Substitutions in a minibinder against Trichoplax BLOC-1 subunit 7

An arginine stands out at one end of the site, a long, positively charged side chain on a helical surface rich in leucine and isoleucine. The target was biogenesis of lysosome-related organelles complex 1 subunit 7 from Trichoplax, possibly one domain of it, and the binder was a 70-residue minibinder. All structures and binding effects described here were computed, and none was measured.

Target sequence: MDASKNDALERHDNLSDGIFNLLHPILERLNGKLENVRATQSLLDENILRLIVDLRELHKLQDIPIPLDSYIKKLQLAKRKISSVNTILQNSKDRLEKLHQNIATETRKKKNLT

Starting binder: DDDDDDEDEDEFERILRRNLRRARLIDRLVTIYEAFVAGDDDVILSTLEELSDDDPDDAAIVAELMSSIA

In silico complex, binder last:
Amino acid sequence: MDASKNDALERHDNLSDGIFNLLHPILERLNGKLENVRATQSLLDENILRLIVDLRELHKLQDIPIPLDSYIKKLQLAKRKISSVNTILQNSKDRLEKLHQNIATETRKKKNLT
Amino acid sequence: DDDDDDEDEDEFERILRRNLRRARLIDRLVTIYEAFVAGDDDVILSTLEELSDDDPDDAAIVAELMSSIA
Repeated sequence: MDASKNDALERHDNLSDGIFNLLHPILERLNGKLENVRATQSLLDENILRLIVDLRELHKLQDIPIPLDSYIKKLQLAKRKISSVNTILQNSKDRLEKLHQNIATETRKKKNLT
Repeated sequence: DDDDDDEDEDEFERILRRNLRRARLIDRLVTIYEAFVAGDDDVILSTLEELSDDDPDDAAIVAELMSSIA
């Protein structure tokens, strides 16, 4: 084993130690912010669905002579955009879970070495 | 006239646009932290450049997210 390579790995691990200790609470708060956005997405999706249902009921009663099809189409497009955002958030959630596992493993390894 | 007097952009569209920006920022922050763990400085630098090249409104959102995380 090359001693020069081993020294580089030890320096990288020492810098990573400081970064891991800083990153752990930041990643937990980042996960909380991610979940806040997902909660807003769920509320938005529910509100849009209820609005679509209400508009269709008003149209049946002929209470409002508005171009309802165009408005409902805009709301359905908004729901598709919600789904796109949820896909990004799910990918980030999966990656955050992997990061939490990696950091927990590295912390456990370094505790055993110390 | 106010800049938010766009009648085609209702409250749902405004919240959705903000959530998309937040989701994208979260995704890039996760990428930076993955690169820190992997020691991949090229990914760190390229992702930071994307953040600095983004909309000035994103800079305020980034500052808010970083303040809340730290």

That arginine, target R95, met binder D27, T31 and E34. The same binder helix, the first, laid F12 and L16 against target L44 and its neighbors, and Y33 and F36 against the region around target L23. Each variant was made from the best design so far, the working design, and compared with it.

E13R+S68Q+I69V decreased predicted affinity. Binder E13 had formed a salt bridge with target K81, whereas arginine held no steady contact. On the third helix, Q68 picked up target L22, and position 69 stayed free of lasting contacts. Reversing a charge beside a lysine plausibly cost more than the new packing returned, though the substitutions were not separated.

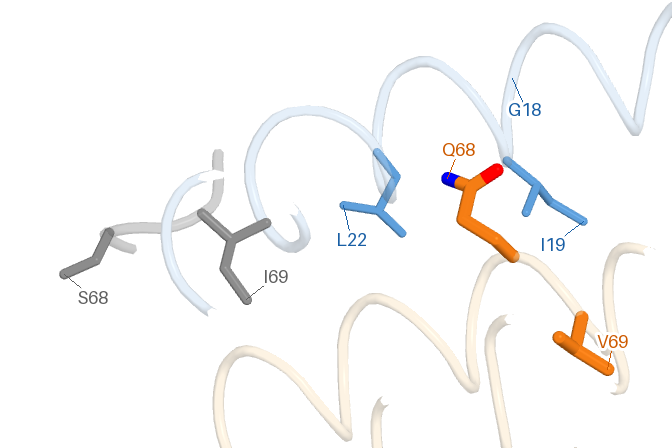
S68Q and I69V near target G18, I19 and L22, with the old binder laid onto the new pose, old side chains gray, new ones orange and target residues blue. In every panel, a dashed line is a polar contact in that particular model; the text counts only contacts that most of the models share.

With E13G+L29I+T31P, predicted affinity decreased sharply. The binder could no longer be placed reliably. Originally E13 had paired with target K81, L29 had rested on target L30, and T31 had hydrogen-bonded to target R95. Glycine and proline both tend to destabilize helices, so the main binding helix itself may have suffered.

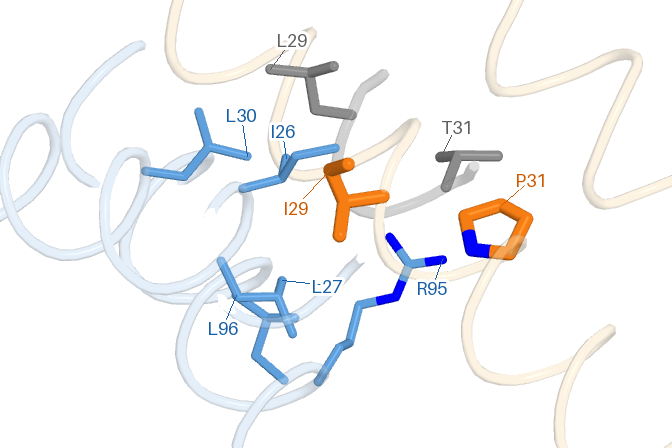
L29I and T31P with target I26, L27, L30, R95 and L96.

D27L alone caused a large decrease in predicted affinity. The aspartate had made a salt bridge with target R95, and with leucine there the binding mode became uncertain. Leucine offers nothing to balance the arginine's charge, which suggests that this spot prefers an acidic, or at least polar, neighbor.

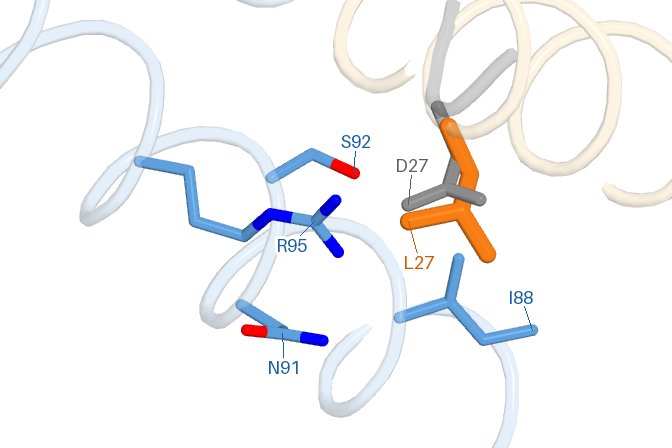
D27L with target I88, N91, S92 and R95.

For E13K+E34I, predicted affinity decreased steeply. No dependable complex emerged. Both glutamates had served basic target residues, E13 pairing with K81 and E34 with R95, while E34 also lay against target L99. Isoleucine might preserve some of that packing but cannot form the ion pair, and lysine would be expected to repel K81.

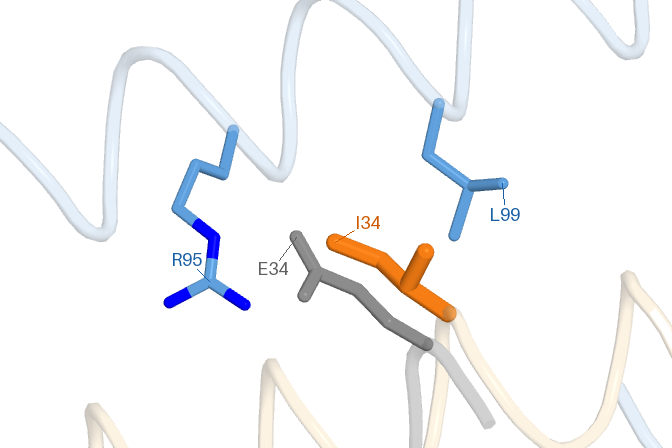
E34I with target R95 and L99.

N19K+T31I+G39R also brought a large decrease in predicted affinity. Binder N19 had touched target V37 and hydrogen-bonded to Q41, T31 had bonded to target R95, and G39, in a loop, had only grazed target H12. The variant found no convincing placement, so the loss of polar partners and the added positive charge both remained possible causes.

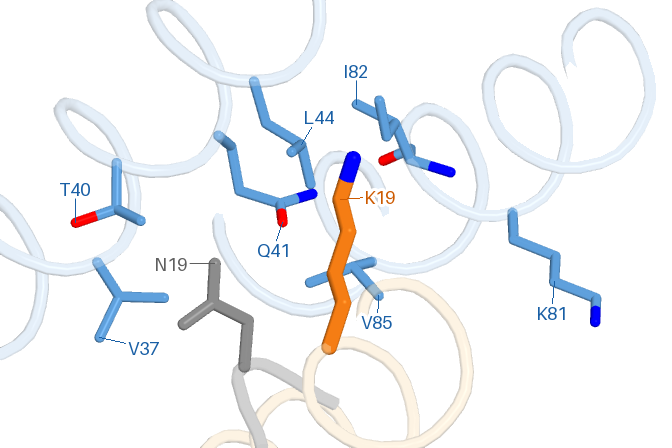
N19K with nearby target residues including V37, T40, Q41 and L44, the variant laid onto the earlier design's pose.

The single substitution V30R decreased predicted affinity greatly. Valine had nestled against target R95 and L96, and its replacement left the complex poorly defined. A long cation probably suits this position badly on two counts, crowding a space that a compact side chain had filled and sitting beside the target's own arginine.

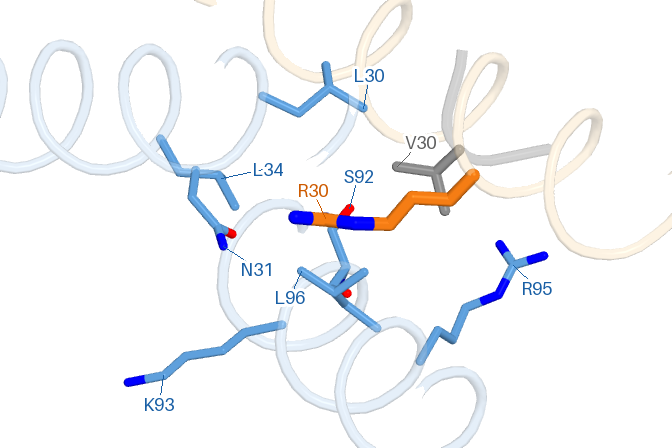
V30R with surrounding target residues including L30, S92, R95 and L96.

Under A23N+Y33F+V37F, predicted affinity decreased by a wide margin. Binder A23 had fitted against target I88 and L89, Y33 against target L23, I26, L27 and L30, and V37 against target L99. There was no trustworthy new arrangement to inspect. A polar amide in place of the alanine, or a ring in place of the valine, could each have disturbed a close hydrophobic fit.

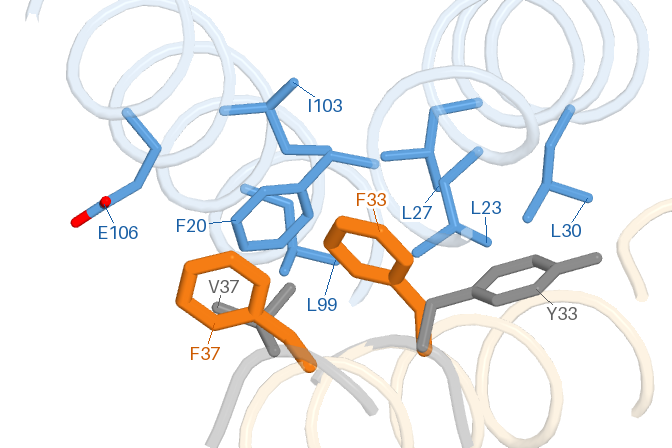
Y33F and V37F with target residues including L23, L27, L30 and L99, the variant laid onto the earlier design's pose.

Y33L increased predicted affinity. Leucine kept the tyrosine's contacts with target I26 and L30 but gave up L23 and L27, while binder I26 moved from target L30 to K33. The shorter reach does not explain the gain by itself; perhaps a smaller, wholly nonpolar side chain seated more comfortably on this aliphatic patch. This variant became the working design.

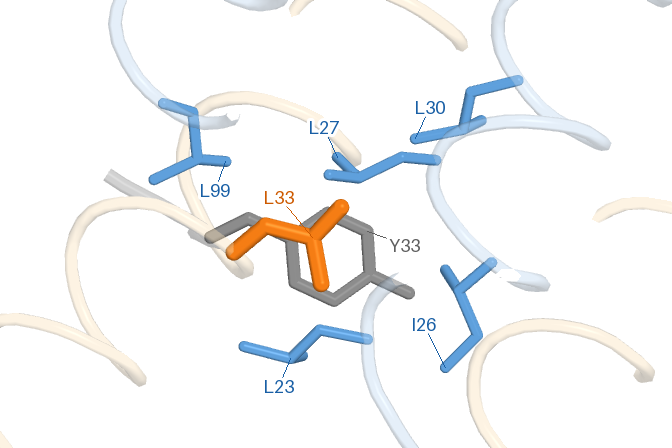
Y33L with target L23, I26, L27, L30 and L99.

L33E, at the same position, produced a large decrease in predicted affinity. Glutamate lay against target L23 and L99 instead of I26 and L30, and farther along the helix binder N19 lost its hydrogen bond to target Q41. A carboxylate among leucines has no partner to compensate for shedding water, the likely source of the penalty.

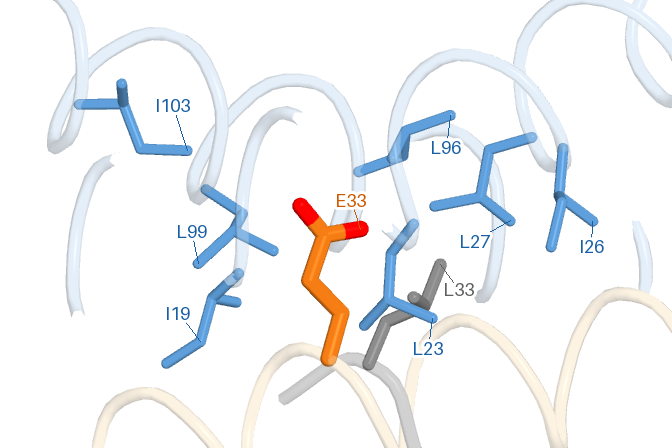
L33E with target residues including L23, I26, L27 and L99.

D10G+I61W left predicted affinity essentially unchanged. Loop position 10 had no lasting contact either way, and tryptophan on the third helix leaned on target K33 as isoleucine had. Binder L65 gained target R29, binder I26 traded target K33 for L30, and binder L16 lost target A78. These exchanges apparently balanced, and the working design stayed as it was.

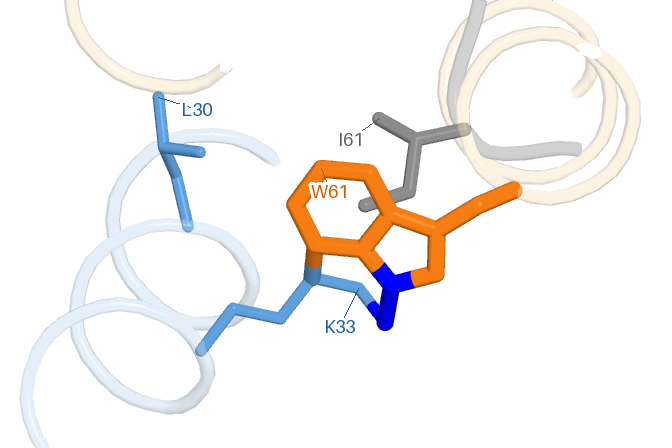
I61W with target L30 and K33, the old binder laid onto the new pose.

With R22Q+F36Y+D54M, predicted affinity increased. Binder R22 had packed on target V37, which glutamine only brushed. Tyrosine kept the phenylalanine's contact with target L23, loop position 54 stayed out of steady contact, and binder E13 gained a salt bridge with target K74. Removing a positive charge near target K33 may have helped, but no substitution could be credited individually. All three were carried forward.

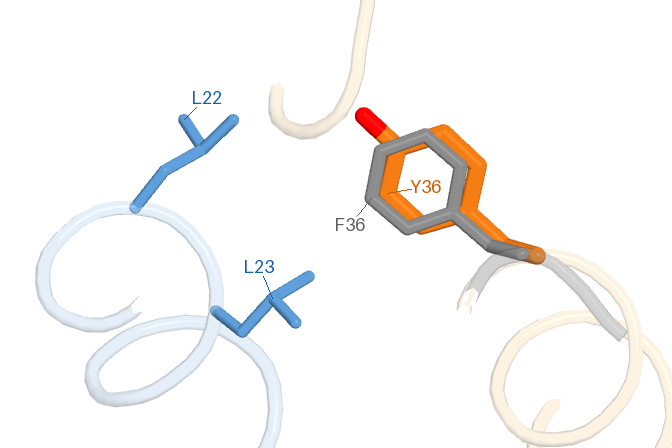
F36Y with target L22 and L23.

E9R+L20S+D27V decreased predicted affinity substantially. Loop position 9 held no contact before or after. Serine scarcely reached target V85, where L20 had packed, and valine gave up the salt bridge to target R95, only skimming it, I88 and S92. Binder V37 gained target I103, but at the opposite end binder F12, E13 and L16 lost target L75, K74 and A78, respectively. The result agreed with D27L, although the shortened side chain at 20 may have contributed too.

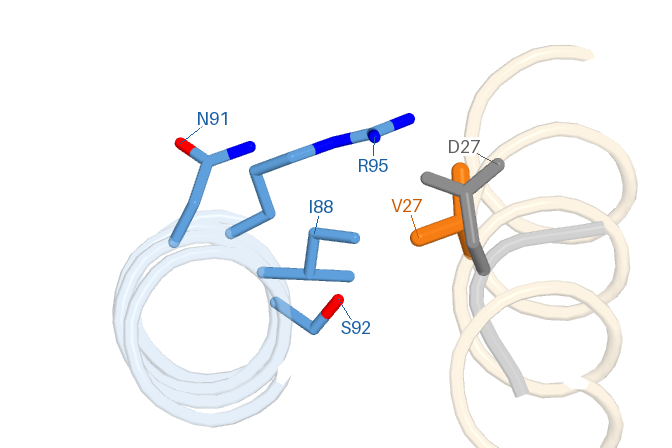
D27V with target I88, N91, S92 and R95.

Predicted affinity decreased with E13D+R24V+I69V. Binder E13 had both packed against and paired with target K74, whereas the shorter aspartate paired with K81. Position 24 made no steady contact in either form, and V69 settled on target I26, which isoleucine had only grazed. Keeping the negative charge did not protect this combination, so glutamate's extra reach may matter.

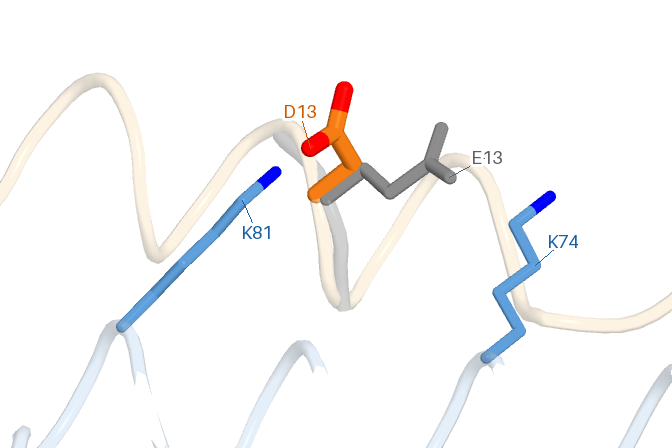
E13D with target K74 and K81.

L51I+L65I increased predicted affinity. Neither leucine had held a steady target contact, and loop position 51 still had none. I65, however, packed on target I26, and binder D58 gained a salt bridge with target K33. The branched side chain may have helped the third helix settle alongside the first, though an indirect contribution from I51 could not be excluded. The pair entered the working design.

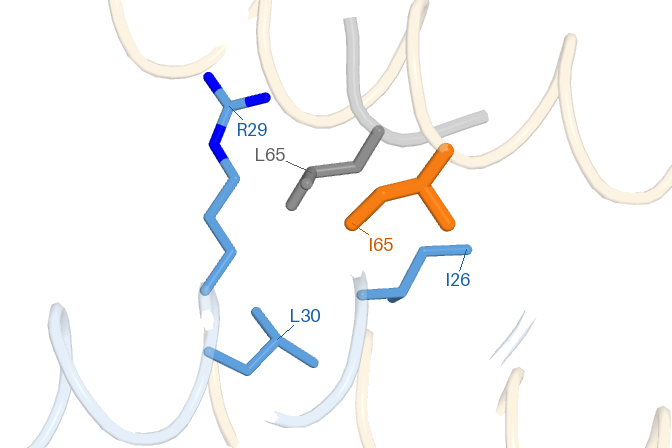
L65I with target I26, R29 and L30.

N19A+V30I+E64M gave a marked decrease in predicted affinity. Alanine still touched target Q41 but lost the asparagine's hydrogen bond and its contacts with target V37 and T40. Methionine could not replace the salt bridge from E64 to target R29, and binder I61 left target K33. I30 added target S92 to the valine's partners and binder L33 gained target L99, but the extra packing apparently did not offset the polar losses.

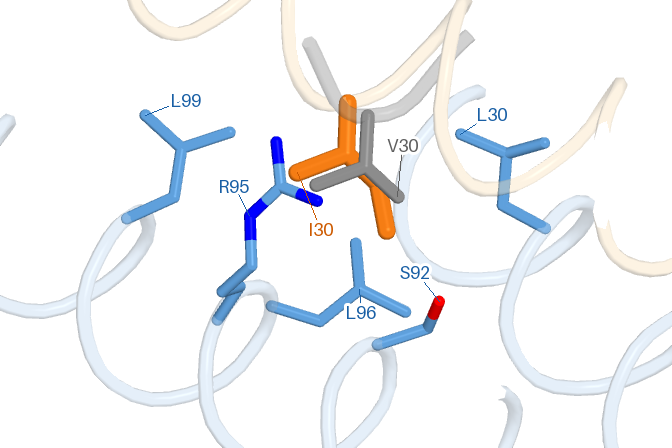
V30I with target L30, S92, R95, L96 and L99.

For E13D+L33R+E34Q, the decrease in predicted affinity was large. The binder shifted on the target. D13 abandoned target K74 and hardly met K81, R33 lay on target L27 and L99 rather than I26, and Q34 kept target L99 but reduced the salt bridge with R95 to a hydrogen bond. Binder Y36 moved from target L23 to F20, and Q22 and I61 both lost target K33. As with L33E, a charge in the hydrophobic patch was a plausible cause, here mixed with weaker ion pairing.

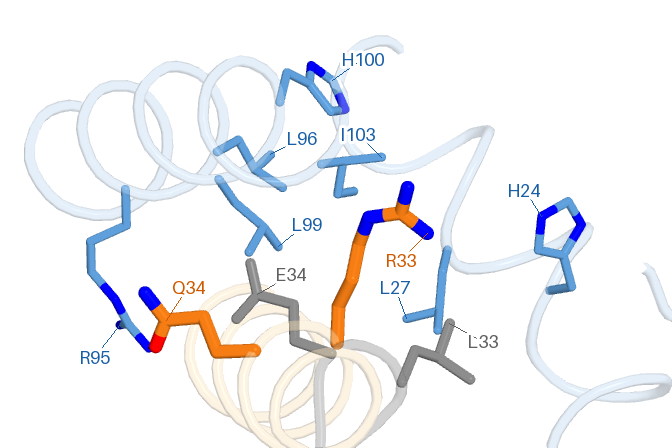
L33R and E34Q with target residues including L27, R95, L96 and L99, the old binder laid onto the new pose.

Q22W+I69Y decreased predicted affinity strongly. In the working design, Q22 now hydrogen-bonded to target K33 and packed on V37; tryptophan touched both without that bond. Y69 packed on target L22 and I26, where isoleucine had made only glancing contact. Meanwhile binder D58 and I61 lost target K33 and binder I65 lost target I26, suggesting that one or both rings pushed the third helix out of place.

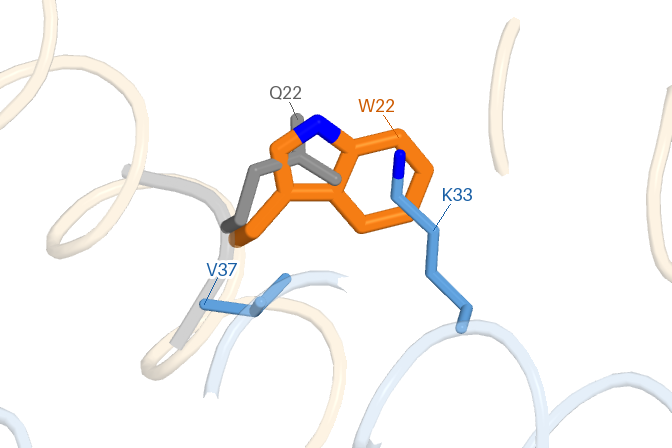
Q22W with target K33 and V37.

D27E made no appreciable difference to predicted affinity. Glutamate packed on target I88 and no longer showed the aspartate's salt bridge with R95. Set beside the leucine and valine variants, this suggests that an acidic side chain near the arginine mattered more than that particular ion pair. The working design kept D27.

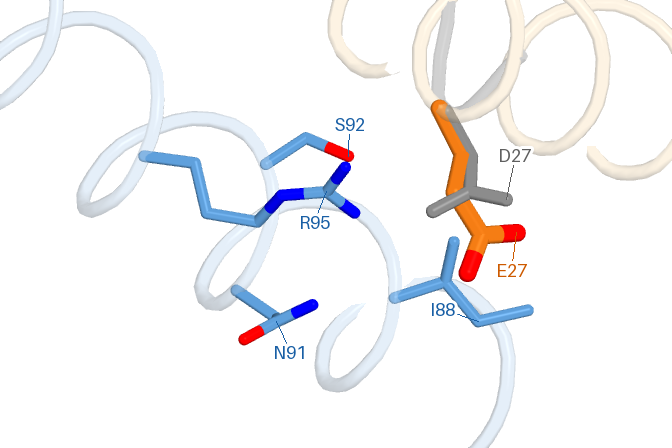
D27E with target I88, N91, S92 and R95.

The best design overall carried R22Q+Y33L+F36Y+L51I+D54M+L65I. Its predicted affinity was far higher than that of the starting binder, and its interface was modelled with confidence.

Final binder: DDDDDDEDEDEFERILRRNLRQARLIDRLVTILEAYVAGDDDVILSTLEEISDMDPDDAAIVAEIMSSIA

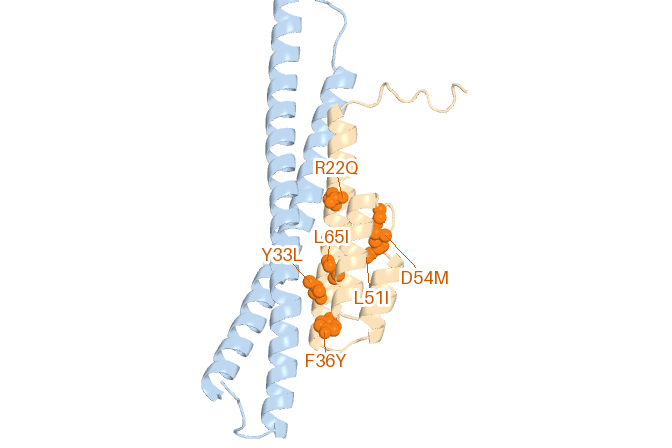
The whole final complex, with the target pale blue, the binder pale orange and side chains that differ from the start shown as orange spheres.

The predictions favored a long, intact helix that matched the target's hydrophobic surface and set acids beside its basic residues. Single substitutions gave the clearest guidance. Binder position 27 did best with aspartate or glutamate near target R95, position 30 with compact valine rather than arginine against target R95 and L96, and position 33 with leucine on target I26, ahead of tyrosine and far ahead of glutamate.

The remaining preferences rested on combined substitutions and modelled contacts. Binder F12, I15, L16, L20 and A23 supplied nonpolar packing from target L44 to L89, with binder I26, L29 and Y36 covering target L34, L30 and L23. The favored polar partners were binder E13 for target K74, N19 for Q41, Q22 for K33, and T31 and E34 for R95. The third helix added I61 and I65 for packing, and D58 and E64 as acids for target K33 and R29. The predictions argued against positive charge facing the target's lysines and arginines, any charge at 33, hydrophobic replacements at 27, glycine and proline in the binding helix, and large rings introduced together at 22 and 69.